# Fitting a nanobody to ribosomal protein L14

How do you grip a protein surface that mixes oily side chains with charged ones? The site on our target, ribosomal protein L14 from Mesostigma viride, sets leucines and valines among lysine, arginine and glutamate. A binder has to cover the nonpolar parts without cutting polar groups off from both water and a partner.

Target sequence: MIPVGAVIKVIDNTGVRWVRCLKVLDRASRDGGSVGDRIVVSVLSSKPKEKLHIQKGEVKLALIVETKKELGRINGTRISFSQNGAVLLNAQGQILGTRILYPVTHELREKKLVKILSLAPSVV

Starting nanobody: QVQLVESGGGLVQPRGSLRLSCAASGFPHSPPYASWYRQAPGKEREMVSTILWDGSYANYSDSVKGRFTISRDNAKNTVYLHMNSLKPEDTAVYYCNAQSDYSEPWGQGTQVTVSS

The two are predicted to dock like this:
Amino acid sequence: MIPVGAVIKVIDNTGVRWVRCLKVLDRASRDGGSVGDRIVVSVLSSKPKEKLHIQKGEVKLALIVETKKELGRINGTRISFSQNGAVLLNAQGQILGTRILYPVTHELREKKLVKILSLAPSVV
Amino acid sequence: QVQLVESGGGLVQPRGSLRLSCAASGFPHSPPYASWYRQAPGKEREMVSTILWDGSYANYSDSVKGRFTISRDNAKNTVYLHMNSLKPEDTAVYYCNAQSDYSEPWGQGTQVTVSS
Repeated sequence: MIPVGAVIKVIDNTGVRWVRCLKVLDRASRDGGSVGDRIVVSVLSSKPKEKLHIQKGEVKLALIVETKKELGRINGTRISFSQNGAVLLNAQGQILGTRILYPVTHELREKKLVKILSLAPSVV
Repeated sequence: QVQLVESGGGLVQPRGSLRLSCAASGFPHSPPYASWYRQAPGKEREMVSTILWDGSYANYSDSVKGRFTISRDNAKNTVYLHMNSLKPEDTAVYYCNAQSDYSEPWGQGTQVTVSS
């Protein structure tokens, strides 16, 4: 669960590095967000990019892709990430960047996030 | 279908005040947030202020913090930018923007001119 106020790493190639979760859109409660939830974020840190001019303080939509919470698999193995990770979205709910910079998990297929799987360097 | 209309711009003297309005129509649901941006001649568009529609959060750029206030009126589906202590460097076209489920509409902009 990613609570409101949490700092989240951006794992796409938009130039944004860190964002803060302001609101979880797909839930009525304040328990936080999980993988596949859309969130509203503010940009805390970004690096200059010629194609995208996303400023510190701007508010954007994002999608939670990875969490530190352990994922159990049917074969008894468990997977977790060192950091929570999100990607930025456009208004249509599509990934704003063109690539994912880090491995993602097969569990994203169950969430119908096939586009993210296609843009990642590997699927674990 | 989804439209944003800015209004309230004009010519004002330094230290003056204006209230900009951004009326939203055609939204099937309230947008998650609405933002004000501005663009001065020869400069890049910059973020001014953003408000979440549920009222839980608002922010401001450093250049306007303490002088501008963003607010909303859910009954009128309208976002306001209350500008106080205006300076010549605030002269710009002001745009509002909101996220909807299938678009990110922008208004046509409203000119704010602060005389020197």

Structures and binding effects here are all computed predictions, not measurements. Residues are numbered sequentially along each chain, not by an antibody scheme. Every replacement is made in the nanobody, and each round is compared with the best design so far.

## Round 1: S103T

Ser103, in the binder's CDR3 loop, has no lasting contact with the target. Is predicted binding better or worse with S103T?

Result: Better, most likely, and Thr103 is kept.

Threonine makes no lasting contact either, so the interface does not explain the gain. Its branched side chain may influence the loop's shape.

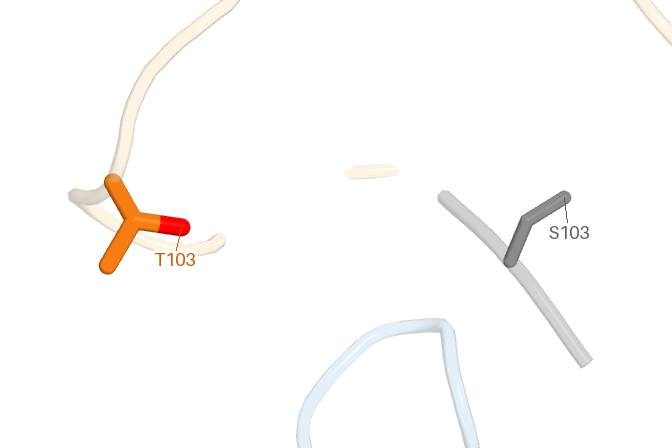
S103T with the old binder laid onto the new pose and no target residue near enough to draw; in close-ups, old side chains are gray, new ones orange and target residues blue. Dashes in these pictures mark polar contacts in a single prediction; the text goes by what most predictions agree on, which may be fewer bonds.

## Round 2: W53D

Trp53 in CDR2 makes no steady target contact. Which way does predicted binding move with W53D?

Result: It stays about flat, so Trp53 remains.

Asp53 forms a salt bridge with target Lys23. The binder's Asp54 already pairs with that lysine in the starting design, so another acid may add little.

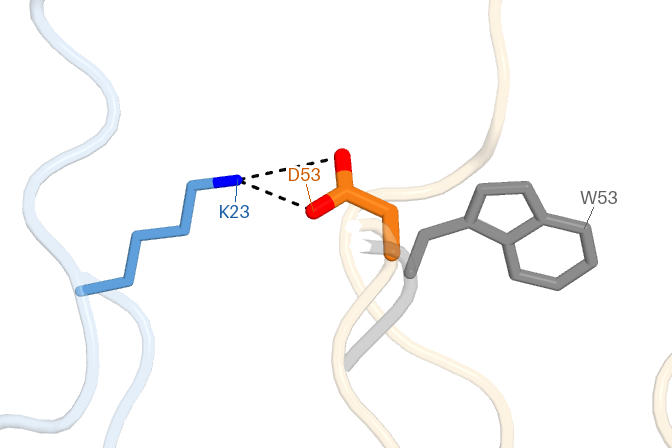
W53D beside target Lys23.

## Round 3: P32Y

Pro32 in CDR1 rests against target Leu25. Is P32Y predicted to bind worse than the best design so far?

Result: No, better. Tyr32 is carried forward.

Tyrosine still covers Leu25 and adds a hydrogen bond to target Arg38. In CDR3, Asp101 gains a salt bridge with Arg38, and Thr103 a backbone-to-backbone hydrogen bond with target Ala91. A ring with a polar tip plausibly suits a spot where leucine and arginine meet.

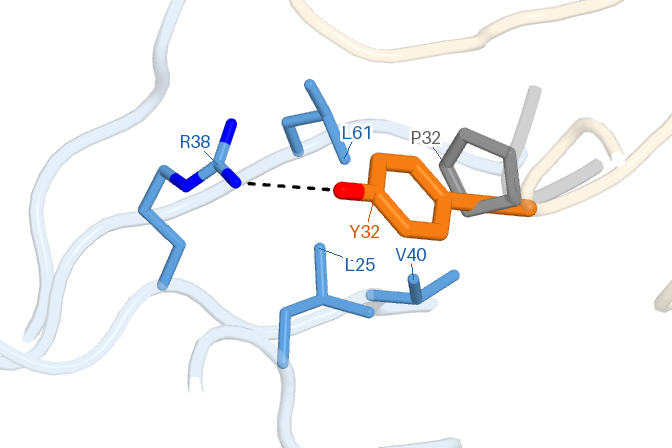
P32Y with target Leu25, Arg38, Val40 and Leu61.

## Round 4: Y33K and D101A

Tyr33 in CDR1 lies against target Val40, Val59 and Lys60 and hydrogen-bonds to the Val59 backbone. Asp101 pairs with target Arg38. Do Y33K and D101A improve or worsen predicted binding?

Result: They worsen it greatly and are dropped.

The model finds no reliable placement for this binder. Putting a positive charge on the valines and removing a salt bridge could both hurt, and this round cannot separate them.

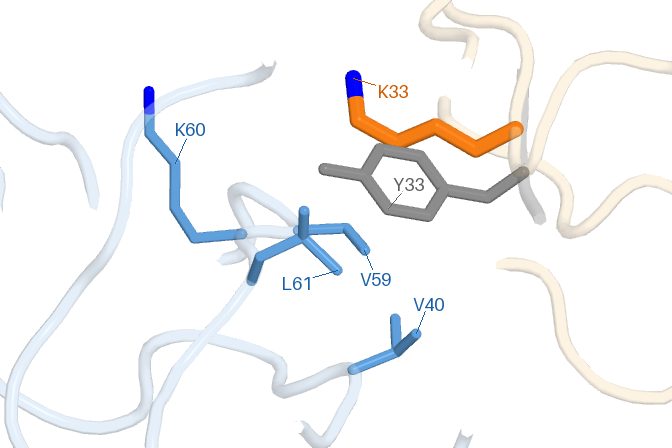
Y33K with target Val40, Val59, Lys60 and Leu61.

## Round 5: Y57F

Tyr57 in CDR2 leans on target Leu22. Should we expect Y57F to bind better or worse?

Result: Most likely neither. Tyr57 stays.

Phenylalanine makes the same contact, suggesting that the hydroxyl contributes little here.

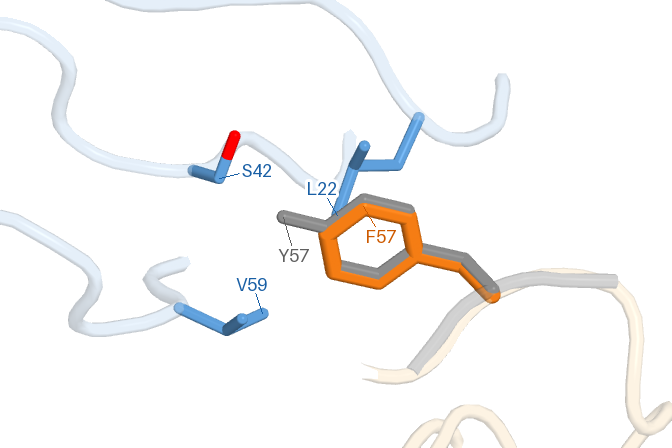
Y57F with target Leu22, Ser42 and Val59.

## Round 6: Y32A and Y102A

Tyr32 engages target Leu25 and Arg38, while Tyr102 in CDR3 only grazes target Ala91 and Gln92. Where does computed binding go with Y32A and Y102A?

Result: Downward, so neither is kept.

Ala32 only brushes Leu25 and Val40 on the target. The backbone of Ala102 gains a hydrogen bond to Gln92, but the binder loses Asp101's salt bridge and the contacts of Thr103 and Glu104 with Ala91. This largely undoes the interactions gained in round 3, making position 32 the likelier cause, though both changed together.

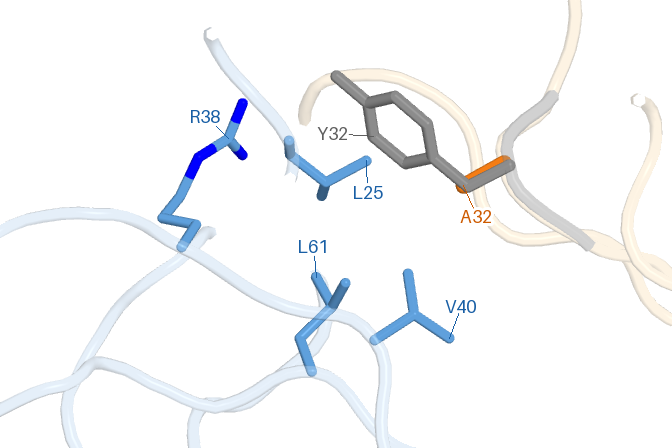
Y32A with target Leu25, Arg38, Val40 and Leu61.

## Round 7: Y33Q and N59T

Tyr33 covers target Val40, Val59 and Lys60, and the binder's Asn59, in CDR2, hydrogen-bonds to the backbone of target Gly57. Is the variant with Y33Q and N59T predicted to bind worse?

Result: Yes, far worse. Both are discarded.

Gln33 touches only Val59, and Thr59 has no steady partner. The binder's Gln99 and Thr103 also lose their hydrogen bonds to target Ala91. Less nonpolar coverage and lost backbone bonds may share the blame.

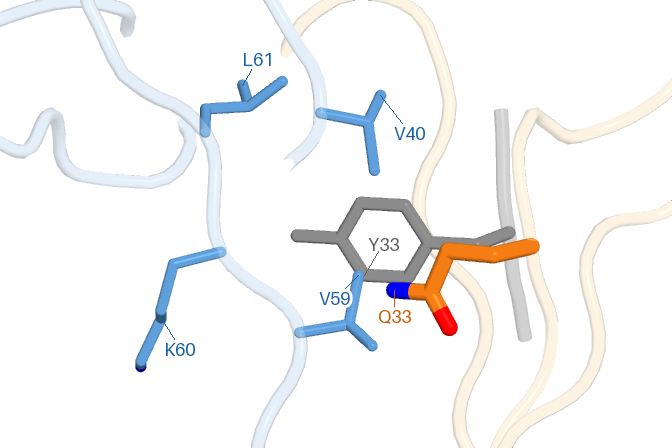
Y33Q with target Val40, Val59, Lys60 and Leu61.

## Round 8: T50Y

Thr50 in CDR2 sits against target Val59. Does T50Y help or harm modelled binding?

Result: It harms it, and Thr50 stays.

Tyr50 reaches target Leu22 as well as Val59, but the binder's Tyr33 and Asn59 lose their hydrogen bonds to the target backbone. The larger ring probably crowds its neighbors out of position.

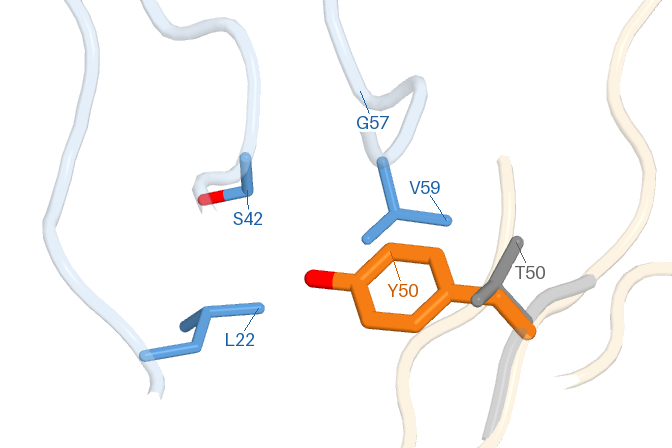
T50Y with target Leu22, Ser42, Gly57 and Val59.

## Round 9: Y33D

Y33D alone replaces the ring that lies on target Val40, Val59 and Lys60. Is predicted binding better or worse?

Result: Much worse, most likely. Tyr33 remains.

No dependable pose emerges. With nothing else changed, the loss traces to position 33. Aspartate is probably too short to cover the valines and too costly to pull out of water, even near a lysine.

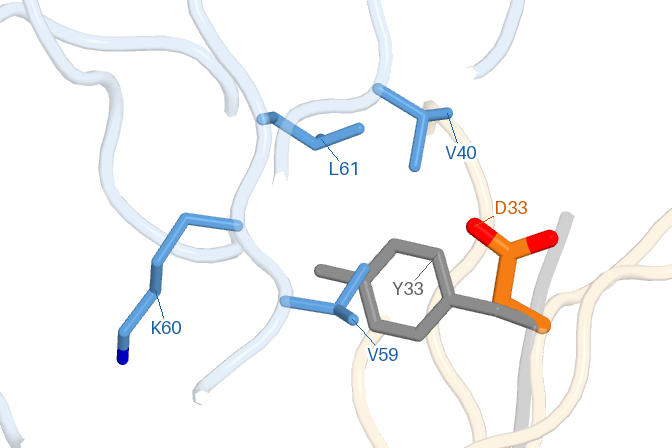
Y33D laid onto the earlier design's pose, with target Val40, Val59, Lys60 and Leu61.

## Round 10: Y102L

Tyr102 just skims target Ala91 and Gln92. Which way does predicted binding move with Y102L?

Result: Essentially nowhere, so the replacement is not kept.

Leucine skims the same residues, and Thr103's backbone bond to Ala91 disappears without apparent cost. The ring at 102 seems dispensable.

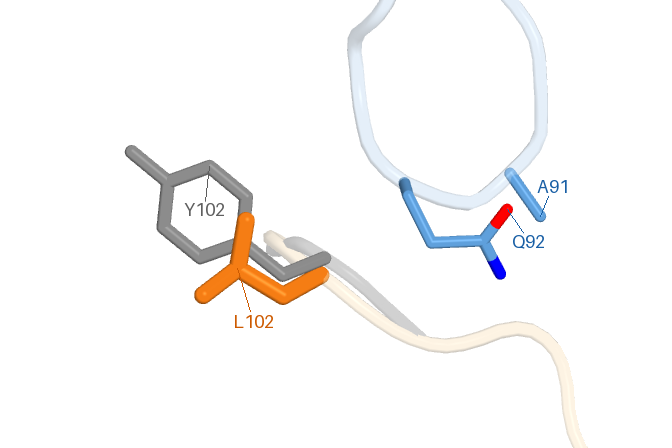
Y102L with target Ala91 and Gln92.

## Round 11: Y32W and S100V

Tyr32 touches target Leu25 and bonds to Arg38, while Ser100 in CDR3 has only a glancing contact with target Ala91. Are Y32W and S100V expected to weaken binding?

Result: No, it is about equivalent. Neither is adopted.

Trp32 covers target Leu25 and Leu61 but does not bond to Arg38, which the binder's Tyr102 now engages. Val100 has no steady contact. Asp101 loses its salt bridge, and Tyr33 its hydrogen bond and its contact with target Lys60. Gains and losses appear to cancel.

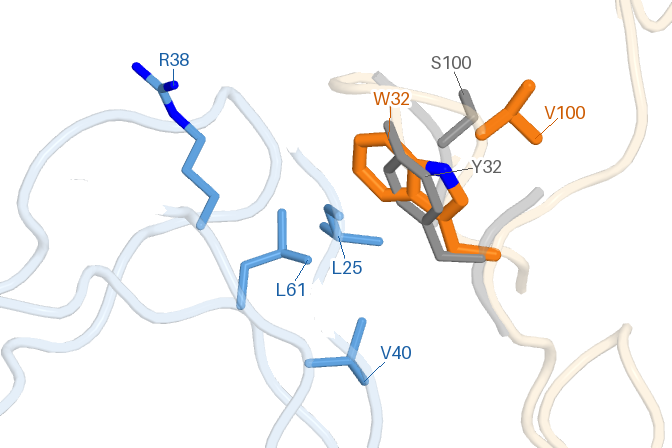
Y32W and S100V with target Leu25, Arg38, Val40 and Leu61.

## Round 12: Y33F

Tyr33 rests on target Val40, Val59 and Lys60, with its hydroxyl available to the Val59 backbone. Does Y33F improve or worsen predicted binding?

Result: Neither; it looks neutral, and Tyr33 stays.

Phenylalanine keeps the packing without the hydrogen bond, and Thr103's bond to target Ala91 also goes. Set beside the lysine, glutamine and aspartate variants, this suggests that the ring is what matters at 33.

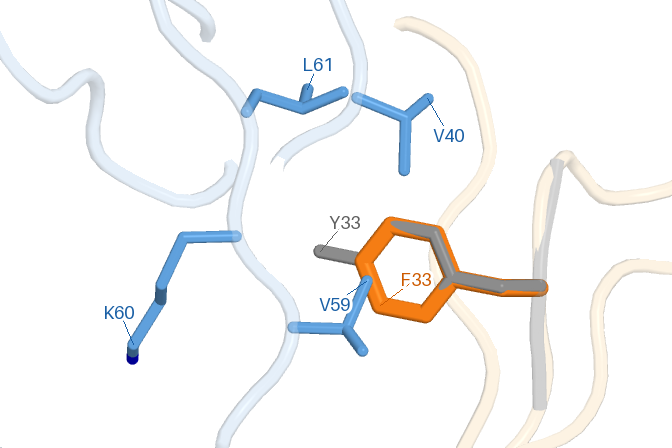
Y33F with target Val40, Val59, Lys60 and Leu61.

## Round 13: Q99V and Y102G

Gln99 in CDR3 touches target Leu61 and Ala91 and hydrogen-bonds to the Ala91 backbone. Tyr102 lightly brushes target Ala91 and Gln92. Is predicted binding better or worse with Q99V and Y102G?

Result: Better, most likely. Both are carried forward.

Val99 sits against Leu61. Gly102 uses its backbone to bond with Gln92 and with the Ala91 backbone, while Thr103 gives up its bond. Tyr32 and Tyr33 now reach Leu61 too, and framework Tyr37 presses on target Glu58. Valine may complete a nonpolar cluster while glycine lets the loop settle closer, but neither is tested alone.

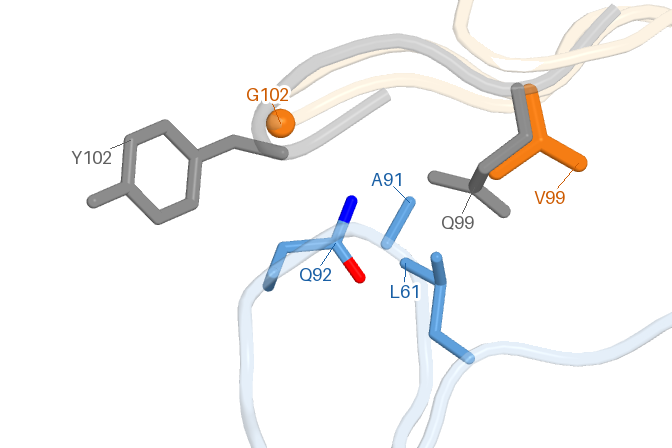
Q99V and Y102G with target Leu61, Ala91 and Gln92.

## Round 14: L52F

Leu52 in CDR2 contacts target Leu22. Where does computed binding go with L52F?

Result: It holds roughly level, and Leu52 remains.

Phe52 extends to target Lys23 and Val40 as well, while Tyr33 loses touch with target Leu61. The extra reach may simply trade one contact for another.

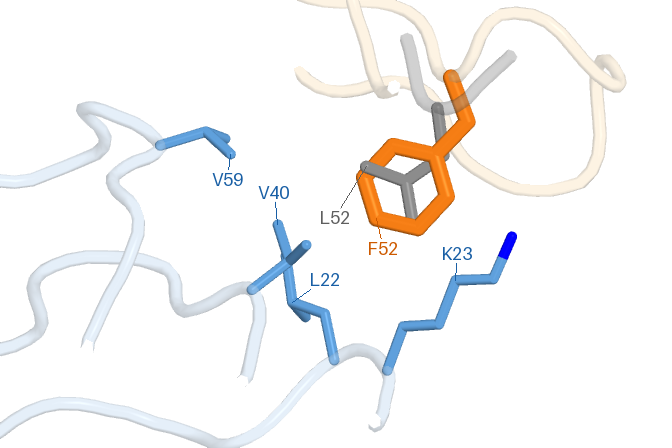
L52F with target Leu22, Lys23, Val40 and Val59.

## Round 15: Y33F and L52I

Tyr33 now spans target Val40, Val59, Lys60 and Leu61 and bonds to the Val59 backbone, while Leu52 meets target Leu22. Is the variant with Y33F and L52I predicted to bind worse?

Result: No, about the same. Neither is kept.

Phe33 preserves the packing but not the hydrogen bond. Ile52 touches target Leu22, Lys23 and Val40, and framework Glu44 bonds to target His53. Both replaced positions seem to tolerate a similar nonpolar side chain.

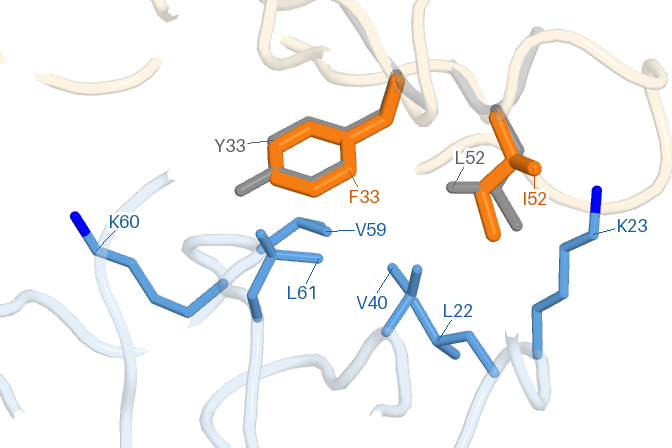
Y33F and L52I with target Leu22, Lys23, Val40, Val59, Lys60 and Leu61.

## Round 16: G102W and E104Y

The Gly102 backbone bonds to target Ala91 and Gln92. Glu104, also in CDR3, rests on Ala91 and bonds to its backbone. Do G102W and E104Y improve or worsen predicted binding?

Result: They worsen it and are dropped.

Neither new ring finds a steady contact. Tyr32 also loses target Leu61, and Tyr37 its packing against target Glu58. Bulk may keep CDR3 from lying close, though either replacement could be responsible.

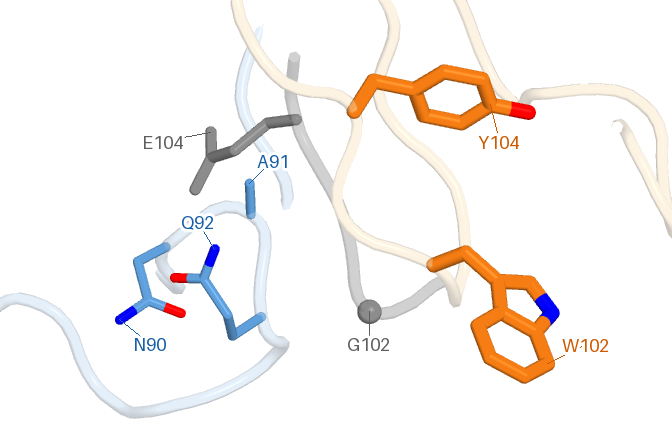
G102W and E104Y with target Asn90, Ala91 and Gln92.

## The overall best design

The best design comes from round 13 and carries P32Y, Q99V, Y102G and S103T. It is predicted to bind far better than the starting nanobody, with a confidently modelled interface.

Final sequence: QVQLVESGGGLVQPRGSLRLSCAASGFPHSPYYASWYRQAPGKEREMVSTILWDGSYANYSDSVKGRFTISRDNAKNTVYLHMNSLKPEDTAVYYCNAVSDGTEPWGQGTQVTVSS

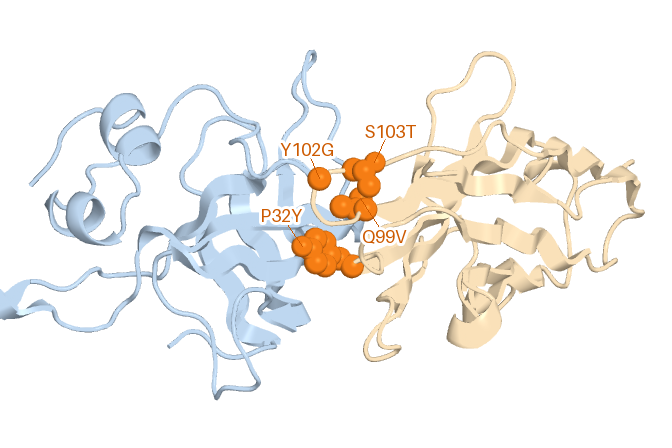
The final complex, with the target pale blue, the binder pale orange and side chains that differ from the start as orange spheres.

## What this target wants

Above all, the predictions favor an aromatic ring at binder position 33, over target Val40, Val59, Lys60 and Leu61. Tyrosine and phenylalanine both serve. Position 32 also favors a large ring, with tyrosine reaching both target Leu25 and Arg38.

In CDR3, the favored combination is a compact nonpolar Val99 on target Leu61 with a flexible Gly102 beside target Ala91 and Gln92. Thr103 helps for reasons the contacts leave open. In CDR2, target Leu22 accepts leucine, isoleucine or phenylalanine at 52 and either tyrosine or phenylalanine at 57.

Polar contacts complete the modelled interface: binder Asp54 with target Lys23, Asp101 with Arg38, Asn59 with Gly57 and Glu104 with Ala91. Framework Tyr37, Arg45 and Met47 line the target stretch from Gln55 to Glu58. None of these is replaced alone, so their individual worth is unknown.

The predictions argue against charged or polar chains in place of the ring at 33, a bulky ring at 50, alanines at both 32 and 102, and large aromatics at both 102 and 104. Extra contacts at 52 or another salt bridge to target Lys23 bring no predicted gain.